Scientist: Which surface does this antibody Fv cover on the DUF2635 domain-containing protein from Stenotrophomonas?

Target: MNTAFLVPRKGLTVLQPRSAKNPTPVPLPAEGATVPLTSYWRRRLAVGDVVHSPPPKAAKTTITDKTGE

Starting Fv: VH: QVQLLESGGKLVKPGGSLRLSCAASGFTFSSHAMIWIRQAPGKGLEWISYITHDGYVKIYADSLMGRFTISRDNAKNSLYLQMNSLRTEDTAVYYCARESLIEFDDGEVFRIIDHWGQGTLVTVSS VL: DIVMTQSPLSLPVTPGEPASISCRSSQSVVESNGYSLLEWYLQKPGQSPQLLIYLASNRFSGVPDRFSGSGSGTDFTLKISRVEAEDAGVYYCMQNYGSPDTFGGGTKVEIK

A model of the two together, with the target as the first chain:
């Protein structure tokens, strides 16, 4: 329950924490991954290096009537 | 001056519902993750819920069994805790608390709880 | 969840004497960068908790230097070199390494 699907902020490489199983840091995939909501990831969220995904529902975009639609 | 003021605590019957509020002032509320922590009478502190600054990521202690929902309204500088299916063991003083970040010289950022409200008492009894 | 175990549960202290409080975590709370994500809080009688120590050994702003924290991994200690009357209250350790964050059970320091 204490997990979230997070994606890196566009244009930023965010490394995943090292572990005994994975001693070499690996980037968080650009399409995102489910991660535990540990202090490391909560700090990345707090500074804006990662965001929750799927993205929060976009503000309703008003469909404008444009010719050729 | 940073202030956090909880409200909404009262006597409720088991099985009932209650919504707690925390009014924030003196800081940019939308820049801080927020936390609910409770303390049963004569007992220790229990961390119960966490919400990120933007409200999209929420964490709950397993002891809540999905009965509580944290939320925030950044336009109103307010934090909420919706409590459902209340039980006598939910009787406690409920604190809201602010997370702040401390940046170190190596660029690392760490999280602390640097301010607590005064608490609001919830009593669950028949 | 990471279980935080404190000892002793109660600690009567004569003013001016040292005090030592133990906190043990059920698993390591040290990140790969070497930082121990362990905090100490004091709740004075009738008050909300206040932060004393973060990252195991760093004093928060305004905390007197008679308070010191130490330890790493799973074993942590808070020391008060000379206890004053205002130090009475319940001391809690907390880890914020994992998810969820968890508090220890508390240690009540009483001034005799």
């Amino acid at each position: 329950m204490n997990t979230a699907f997070l994606v890196p902020r566009k244009g930023l490489t965010v490394l995943q924490p090292r572990s005994a199983k994975n001693p070499t840091p690996v980037p968080l995939p650009a399409e995102g991954a489910t991660v535990p909501l540990t202090s490391y990831w909560r700090r990345r969220l707090a500074v804006g290096d990662v965001v929750h995904s799927p993205p929060p529902k976009a503000a309703k975009t008003t469909i404008t009537d444009k010719t050729g639609e | 001056q940073v202030q956090l003021l909880e409200s909404g605590g009262k006597l409720v019957k088991p099985g009932g519902s209650l919504r707690l509020s925390c009014a924030a002032s003196g800081f940019t509320f939308s820049s801080h993750a927020m936390i609910w922590i409770r303390q049963a009478p004569g007992k220790g502190l229990e961390w119960i819920s966490y919400i990120t600054h933007d409200g999209y990521v929420k964490i709950y202690a397993d002891s809540l069994m999905g009965r509580f929902t944290i939320s925030r309204d950044n336009a109103k500088n307010s934090l909420y805790l919706q409590m459902n299916s209340l039980r006598t063991e939910d009787t406690a003083v409920y604190y809201c608390a602010r997370e702040s970040l401390i940046e170190f010289d190596d660029g690392e950022v760490f999280r602390i709880i640097d301010h607590w409200g005064q608490g609001t008492l919830v009593t669950v009894s028949s | 969840d990471i279980v935080m175990t404190q000892s002793p549960l109660s600690l009567p202290v004569t003013p001016g004497e040292p005090a030592s409080i133990s906190c043990r975590s059920s698993q390591s709370v040290v990140e790969s960068n070497g930082y121990s994500l362990l905090e100490w809080y004091l709740q004075k009688p009738g008050q909300s908790p206040q932060l004393l120590i973060y990252l195991a050994s760093n004093r928060f702003s305004g905390v007197p230097d008679r308070f010191s924290g130490s330890g790493s991994g799973t074993d942590f200690t808070l020391k008060i070199s000379r206890v004053e009357a205002e130090d009475a209250g319940v001391y809690y350790c907390m880890q914020n390494y994992g998810s969820p964050d968890t508090f220890g059970g508390g240690t009540k320091v009483e001034i005799k």

Colleague: Mainly an arginine-rich helix, target S39 to V47, with nearby N2, L37 and H52. Numbering runs sequentially along each chain. All structures and binding effects here are computed predictions, not measurements.

Scientist: Take heavy-chain Y56->T and E103->T with light-chain Y97->L and S99->T. Y56 rests on target H52, E103 has no steady contact, Y97 pairs backbones with target S39, and S99 grazes target N2, L37, T38 and R42. Improvement or liability?

Colleague: A large predicted liability. No reliable pose emerges, and no single replacement can be blamed.

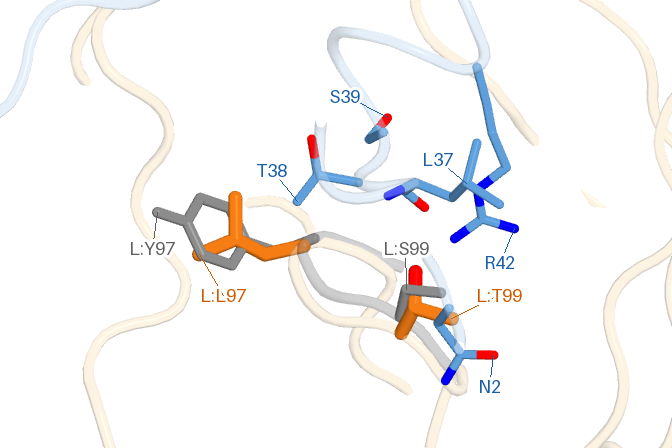
Light-chain S99->T and Y97->L near target L37, S39 and R42, with old side chains gray, new ones orange and the target blue. Here and below, any dashes link polar atoms that lie close in one sampled model; the text follows the consensus of the predictions, so the two can differ.

Scientist: Is the target bound less tightly after light-chain S99->T alone, at that same grazing contact?

Colleague: No, more tightly, by prediction, making this the current lead. T99 settles against target L37, probably through its added methyl, and heavy-chain V109 gains contact with target R43.

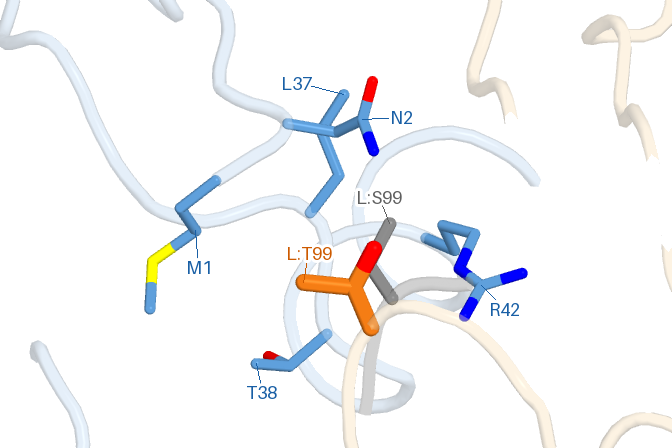
Light-chain S99->T near target N2, L37 and T38.

Scientist: Next, heavy-chain L101->F and F110->Y with light-chain E31->R and T99->S. L101 touches target A46, F110 lies against target R43, E31 salt-bridges that arginine, and T99 meets target L37. Tighter or looser?

Colleague: Much looser in the model, with no dependable pose. Reversing a charge beside target R43 is one suspect, and the helpful threonine is gone too.

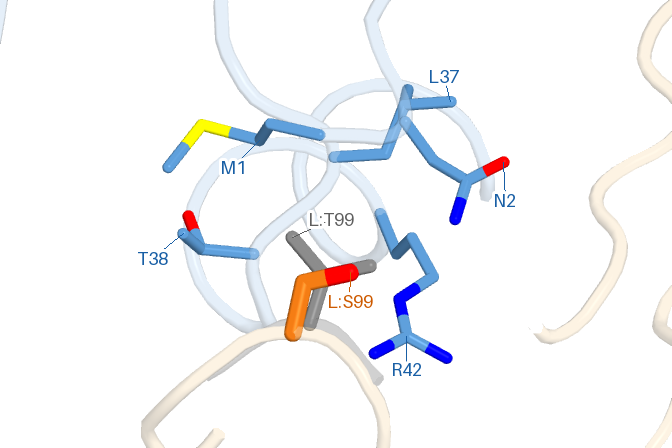
Light-chain T99->S near target N2, L37 and T38.

Scientist: Light-chain D101 forms a salt bridge with target R42. Does D101->N help or hurt?

Colleague: It is predicted to hurt badly, leaving the pose uncertain. Asparagine keeps roughly the shape but loses the charge, so the charge appears to be what matters.

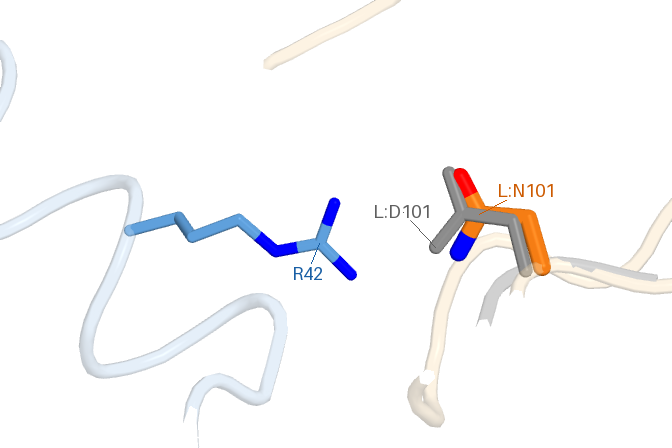
Light-chain D101->N beside target R42.

Scientist: Consider heavy-chain F110->Y with light-chain S32->A, N96->I and T99->I. F110 contacts target R43, S32 brushes target R18, N96 brushes target S39, and T99 meets target L37. Does the hold weaken?

Colleague: Yes, the expected hold is far weaker, and no pose is convincing. Three polar light-chain residues turn nonpolar together, which may be costly, but none is tested alone.

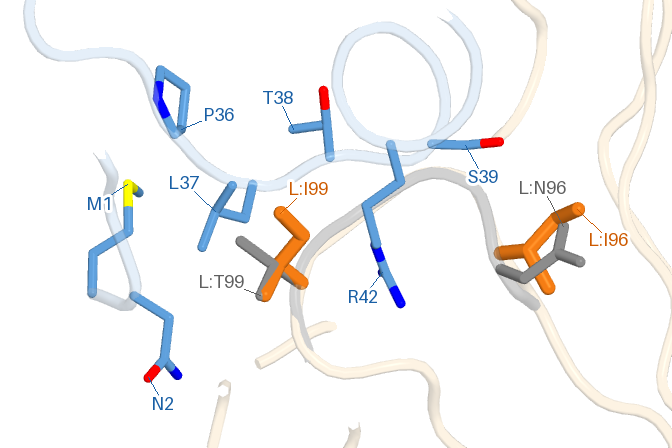
Light-chain T99->I and N96->I near target L37, T38 and S39.

Scientist: Now heavy-chain T52->S and F110->Y with light-chain L37->D and D101->P. T52 skims target L45, F110 contacts target R43, light-chain L37 skims target S39 and R43, and D101 pairs with target R42. Tighter or looser?

Colleague: Far looser, as computed, without a trustworthy pose. Losing the D101 charge could suffice, judging by the asparagine mutant.

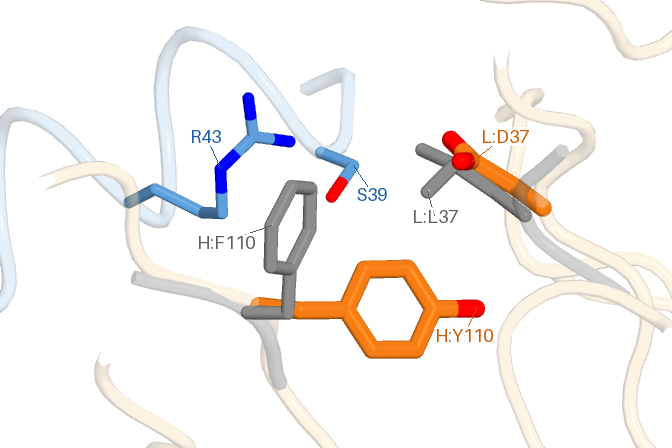
Light-chain L37->D and heavy-chain F110->Y near target S39 and R43.

Scientist: In the current lead, heavy-chain E108 salt-bridges target R43 and R44. Is E108->R a gain or a liability?

Colleague: A severe predicted liability, with no settled pose. A positive side chain facing two arginines presumably turns attraction into repulsion.

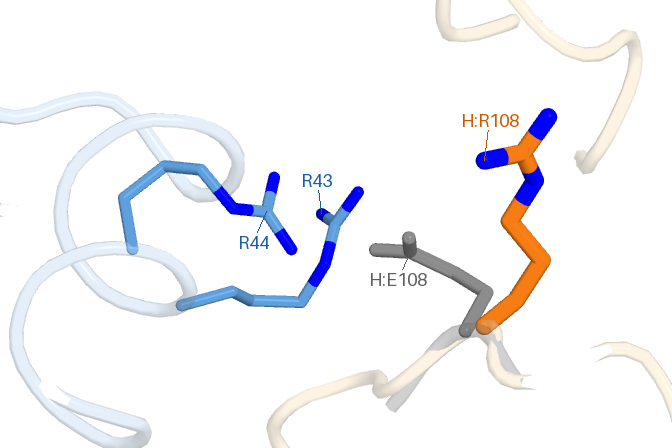
Heavy-chain E108->R beside target R43 and R44.

Scientist: Combine that replacement with heavy-chain F110->W and R111->F and light-chain E31->F. E108, F110 and E31 all engage target R43. R111 hydrogen-bonds to target S39 and lies against R42 and R43. Is binding weaker?

Colleague: Yes, predicted to be much weaker, again with no credible pose. Both acidic partners of target R43 disappear, and E108->R is damaging by itself, so we learn little about the aromatics.

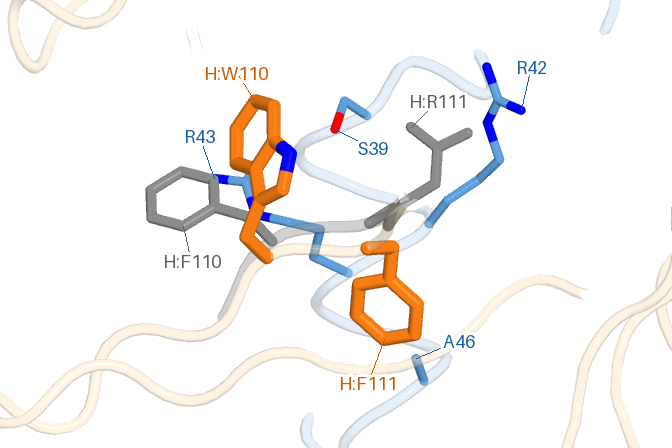
Heavy-chain R111->F and F110->W near target S39, R42 and R43.

Scientist: What about heavy-chain Y56->T, at target H52, with heavy-chain R111->L, at target S39, R42 and R43? Tighter or looser?

Colleague: Neither, really, in the prediction, so the current lead stays. T56 still touches target H52. L111 lies against target R42 and R43 without a competing positive charge, but loses the S39 hydrogen bond. Elsewhere, light-chain T99 gains a bond to the target L37 backbone, while heavy-chain E108 loses its bridge to target R43. Gains and losses may cancel.

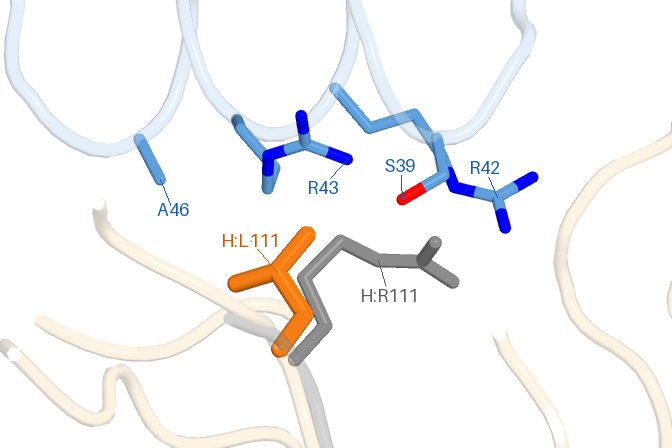
Heavy-chain R111->L near target S39, R42 and R43.

Scientist: Try heavy-chain L101->F with light-chain S32->N, Y97->F and G98->V. L101 touches target A46, S32 brushes target R18, and the backbones of Y97 and G98 bond to target S39 and R42, respectively. Help or harm?

Colleague: Considerable predicted harm, and the pose is unresolved. Valine may distort a backbone shape that glycine allows, or phenylalanine may crowd target A46.

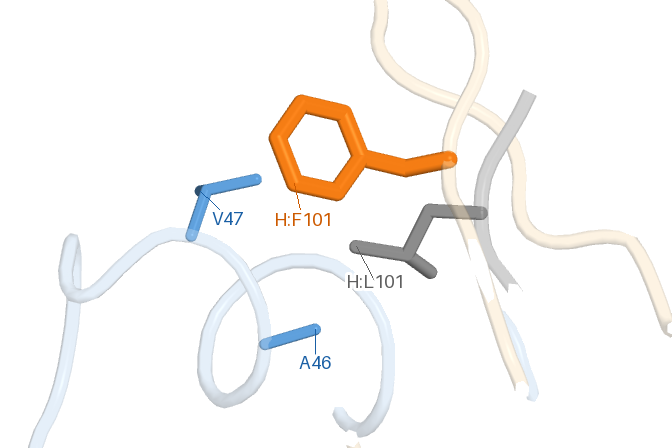
Heavy-chain L101->F near target A46 and V47.

Scientist: Return to heavy-chain Y56->T and R111->L, at target H52 and the helix, and add heavy-chain E99->D and F104->L, where neither old residue has steady target contact. Is the target held less tightly?

Colleague: No, more tightly in the model, and all four carry into the current lead. T56 and L111 make the same contacts as in the double mutant. Light-chain T99 bonds to the backbone of target L37 and T38, and heavy-chain L101 reaches target V47, though heavy-chain E108 and V109 lose contacts. Since the first pair alone is neutral, D99, L104 or both apparently matter. Neither steadily touches the target, so they may work by shaping their loop.

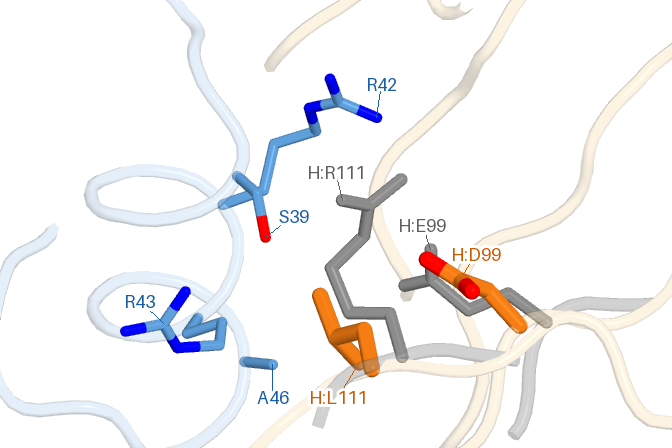
Heavy-chain R111->L and E99->D, with target S39, R42 and R43.

Scientist: Next, heavy-chain L101->H with light-chain S32->I, L37->D and Y97->G. L101 covers target A46 and V47, S32 rests on target R18, light-chain L37 skims target S39 and R43, and Y97 skims target T38 and S39. Tighter or looser?

Colleague: Much looser, by prediction. H101 keeps only target A46, and I32 shifts to target P17, P25 and Y40. Heavy-chain T56 and V57 lose contacts too, suggesting a displaced fit that regained salt bridges from heavy-chain E108 cannot offset.

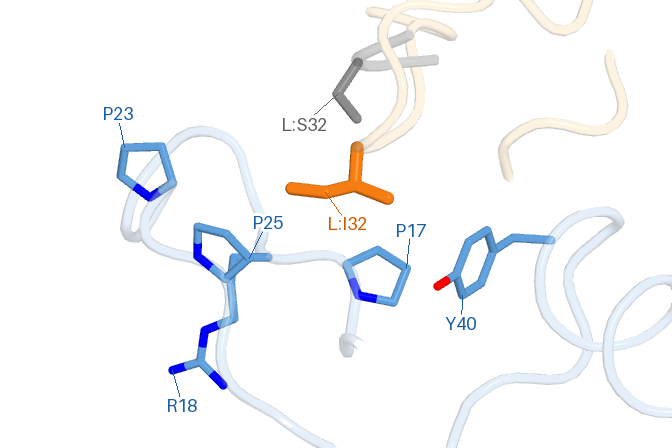
Light-chain S32->I near target P17, R18, P25 and Y40.

Scientist: And heavy-chain T56->S, V109->Q and F110->Y with light-chain N96->Y? T56 touches target H52, V109's backbone and F110's ring engage target R43, and N96 grazes target S39 and R42. Improvement or liability?

Colleague: A predicted liability. The three heavy-chain contacts persist, while light-chain T99 trades its bond to the target T38 backbone for one to R42. The contacts don't clearly explain the decline.

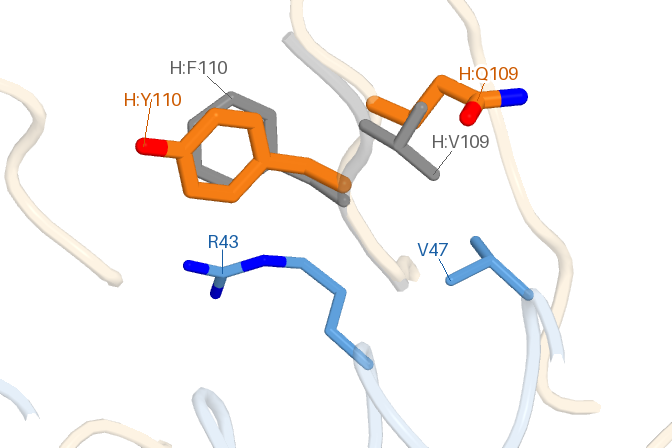
Heavy-chain V109->Q and F110->Y near target R43 and V47.

Scientist: Heavy-chain E103 has no steady contact, and heavy-chain F110 lies against target R43. Does binding weaken with E103->Q and F110->Y?

Colleague: No, it is predicted to strengthen, and this becomes the current lead. Q103 stays clear of the target, and Y110 only grazes target S39 and R43. However, heavy-chain E108 regains salt bridges to target R43 and R44, and heavy-chain V109 meets R43 again. The loop may sit better, though neither replacement earns sole credit. Evidently F110->Y can be tolerated, despite appearing in several poor mutants.

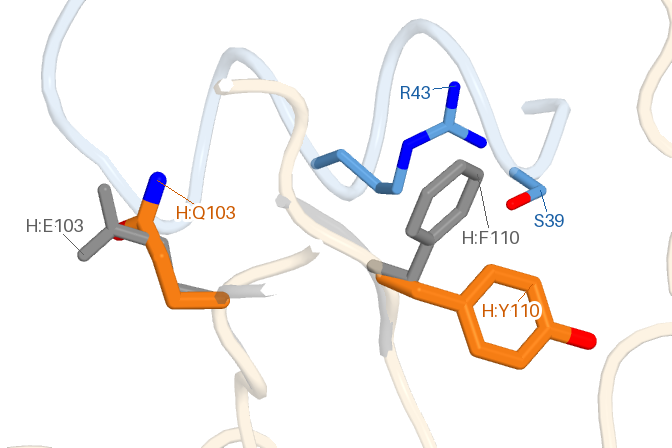
Heavy-chain F110->Y and E103->Q, with target S39 and R43.

Scientist: Heavy-chain Y50 lies against target R42, and heavy-chain L101 against target A46 and V47. Tighter or looser after Y50->I and L101->E?

Colleague: Far looser, as modelled. Both new residues make only marginal contact. Isoleucine probably cannot match a flat ring against arginine, and glutamate is a poor fit for a nonpolar patch, though the effects aren't separated.

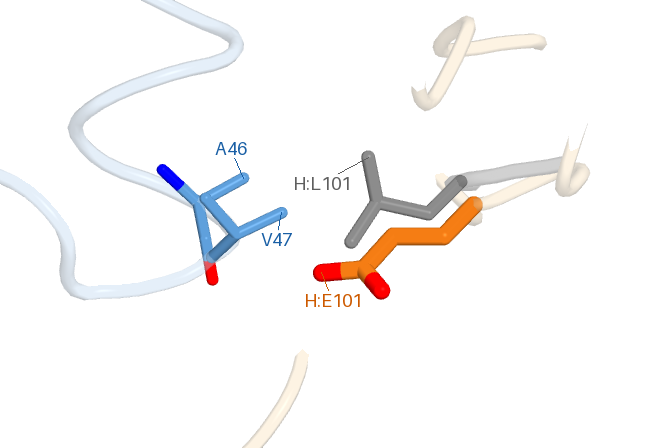
Heavy-chain L101->E near target A46 and V47.

Scientist: Which design is best overall, and what does this target want?

Colleague: The current lead, predicted to bind far better than the start. It carries light-chain S99->T and heavy-chain Y56->T, E99->D, E103->Q, F104->L, F110->Y and R111->L.

Final Fv: VH: QVQLLESGGKLVKPGGSLRLSCAASGFTFSSHAMIWIRQAPGKGLEWISYITHDGTVKIYADSLMGRFTISRDNAKNSLYLQMNSLRTEDTAVYYCARDSLIQLDDGEVYLIIDHWGQGTLVTVSS VL: DIVMTQSPLSLPVTPGEPASISCRSSQSVVESNGYSLLEWYLQKPGQSPQLLIYLASNRFSGVPDRFSGSGSGTDFTLKISRVEAEDAGVYYCMQNYGTPDTFGGGTKVEIK

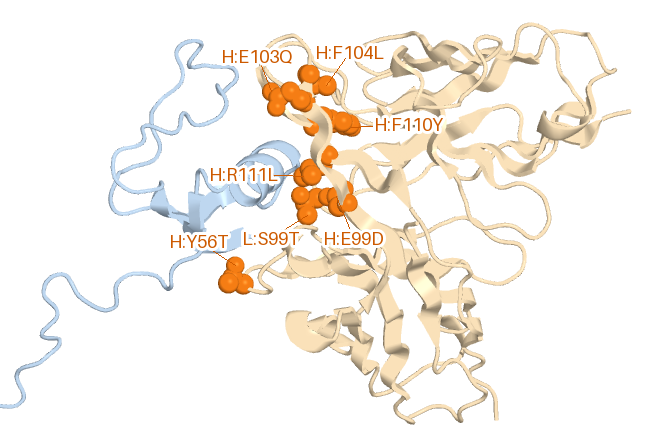
The final complex, with the target pale blue, the binder pale orange and side chains changed from the start as orange spheres.

Colleague: The predictions favor acidic partners for the target's arginines, most clearly light-chain D101 for R42 and heavy-chain E108 for R43 and R44. They also favor threonine at light-chain 99, beside target L37. With evidence only from combined replacements, they support keeping light-chain E31 at target R43, the heavy-chain Y50 ring on target R42, and the nonpolar heavy-chain L101 on target A46 and V47. Leucine is accepted at heavy-chain 111, and noncontacting residues in that loop are worth varying. Avoid neutralizing or reversing the salt-bridging acids, and be wary of bulky or polar replacements at the nonpolar patch.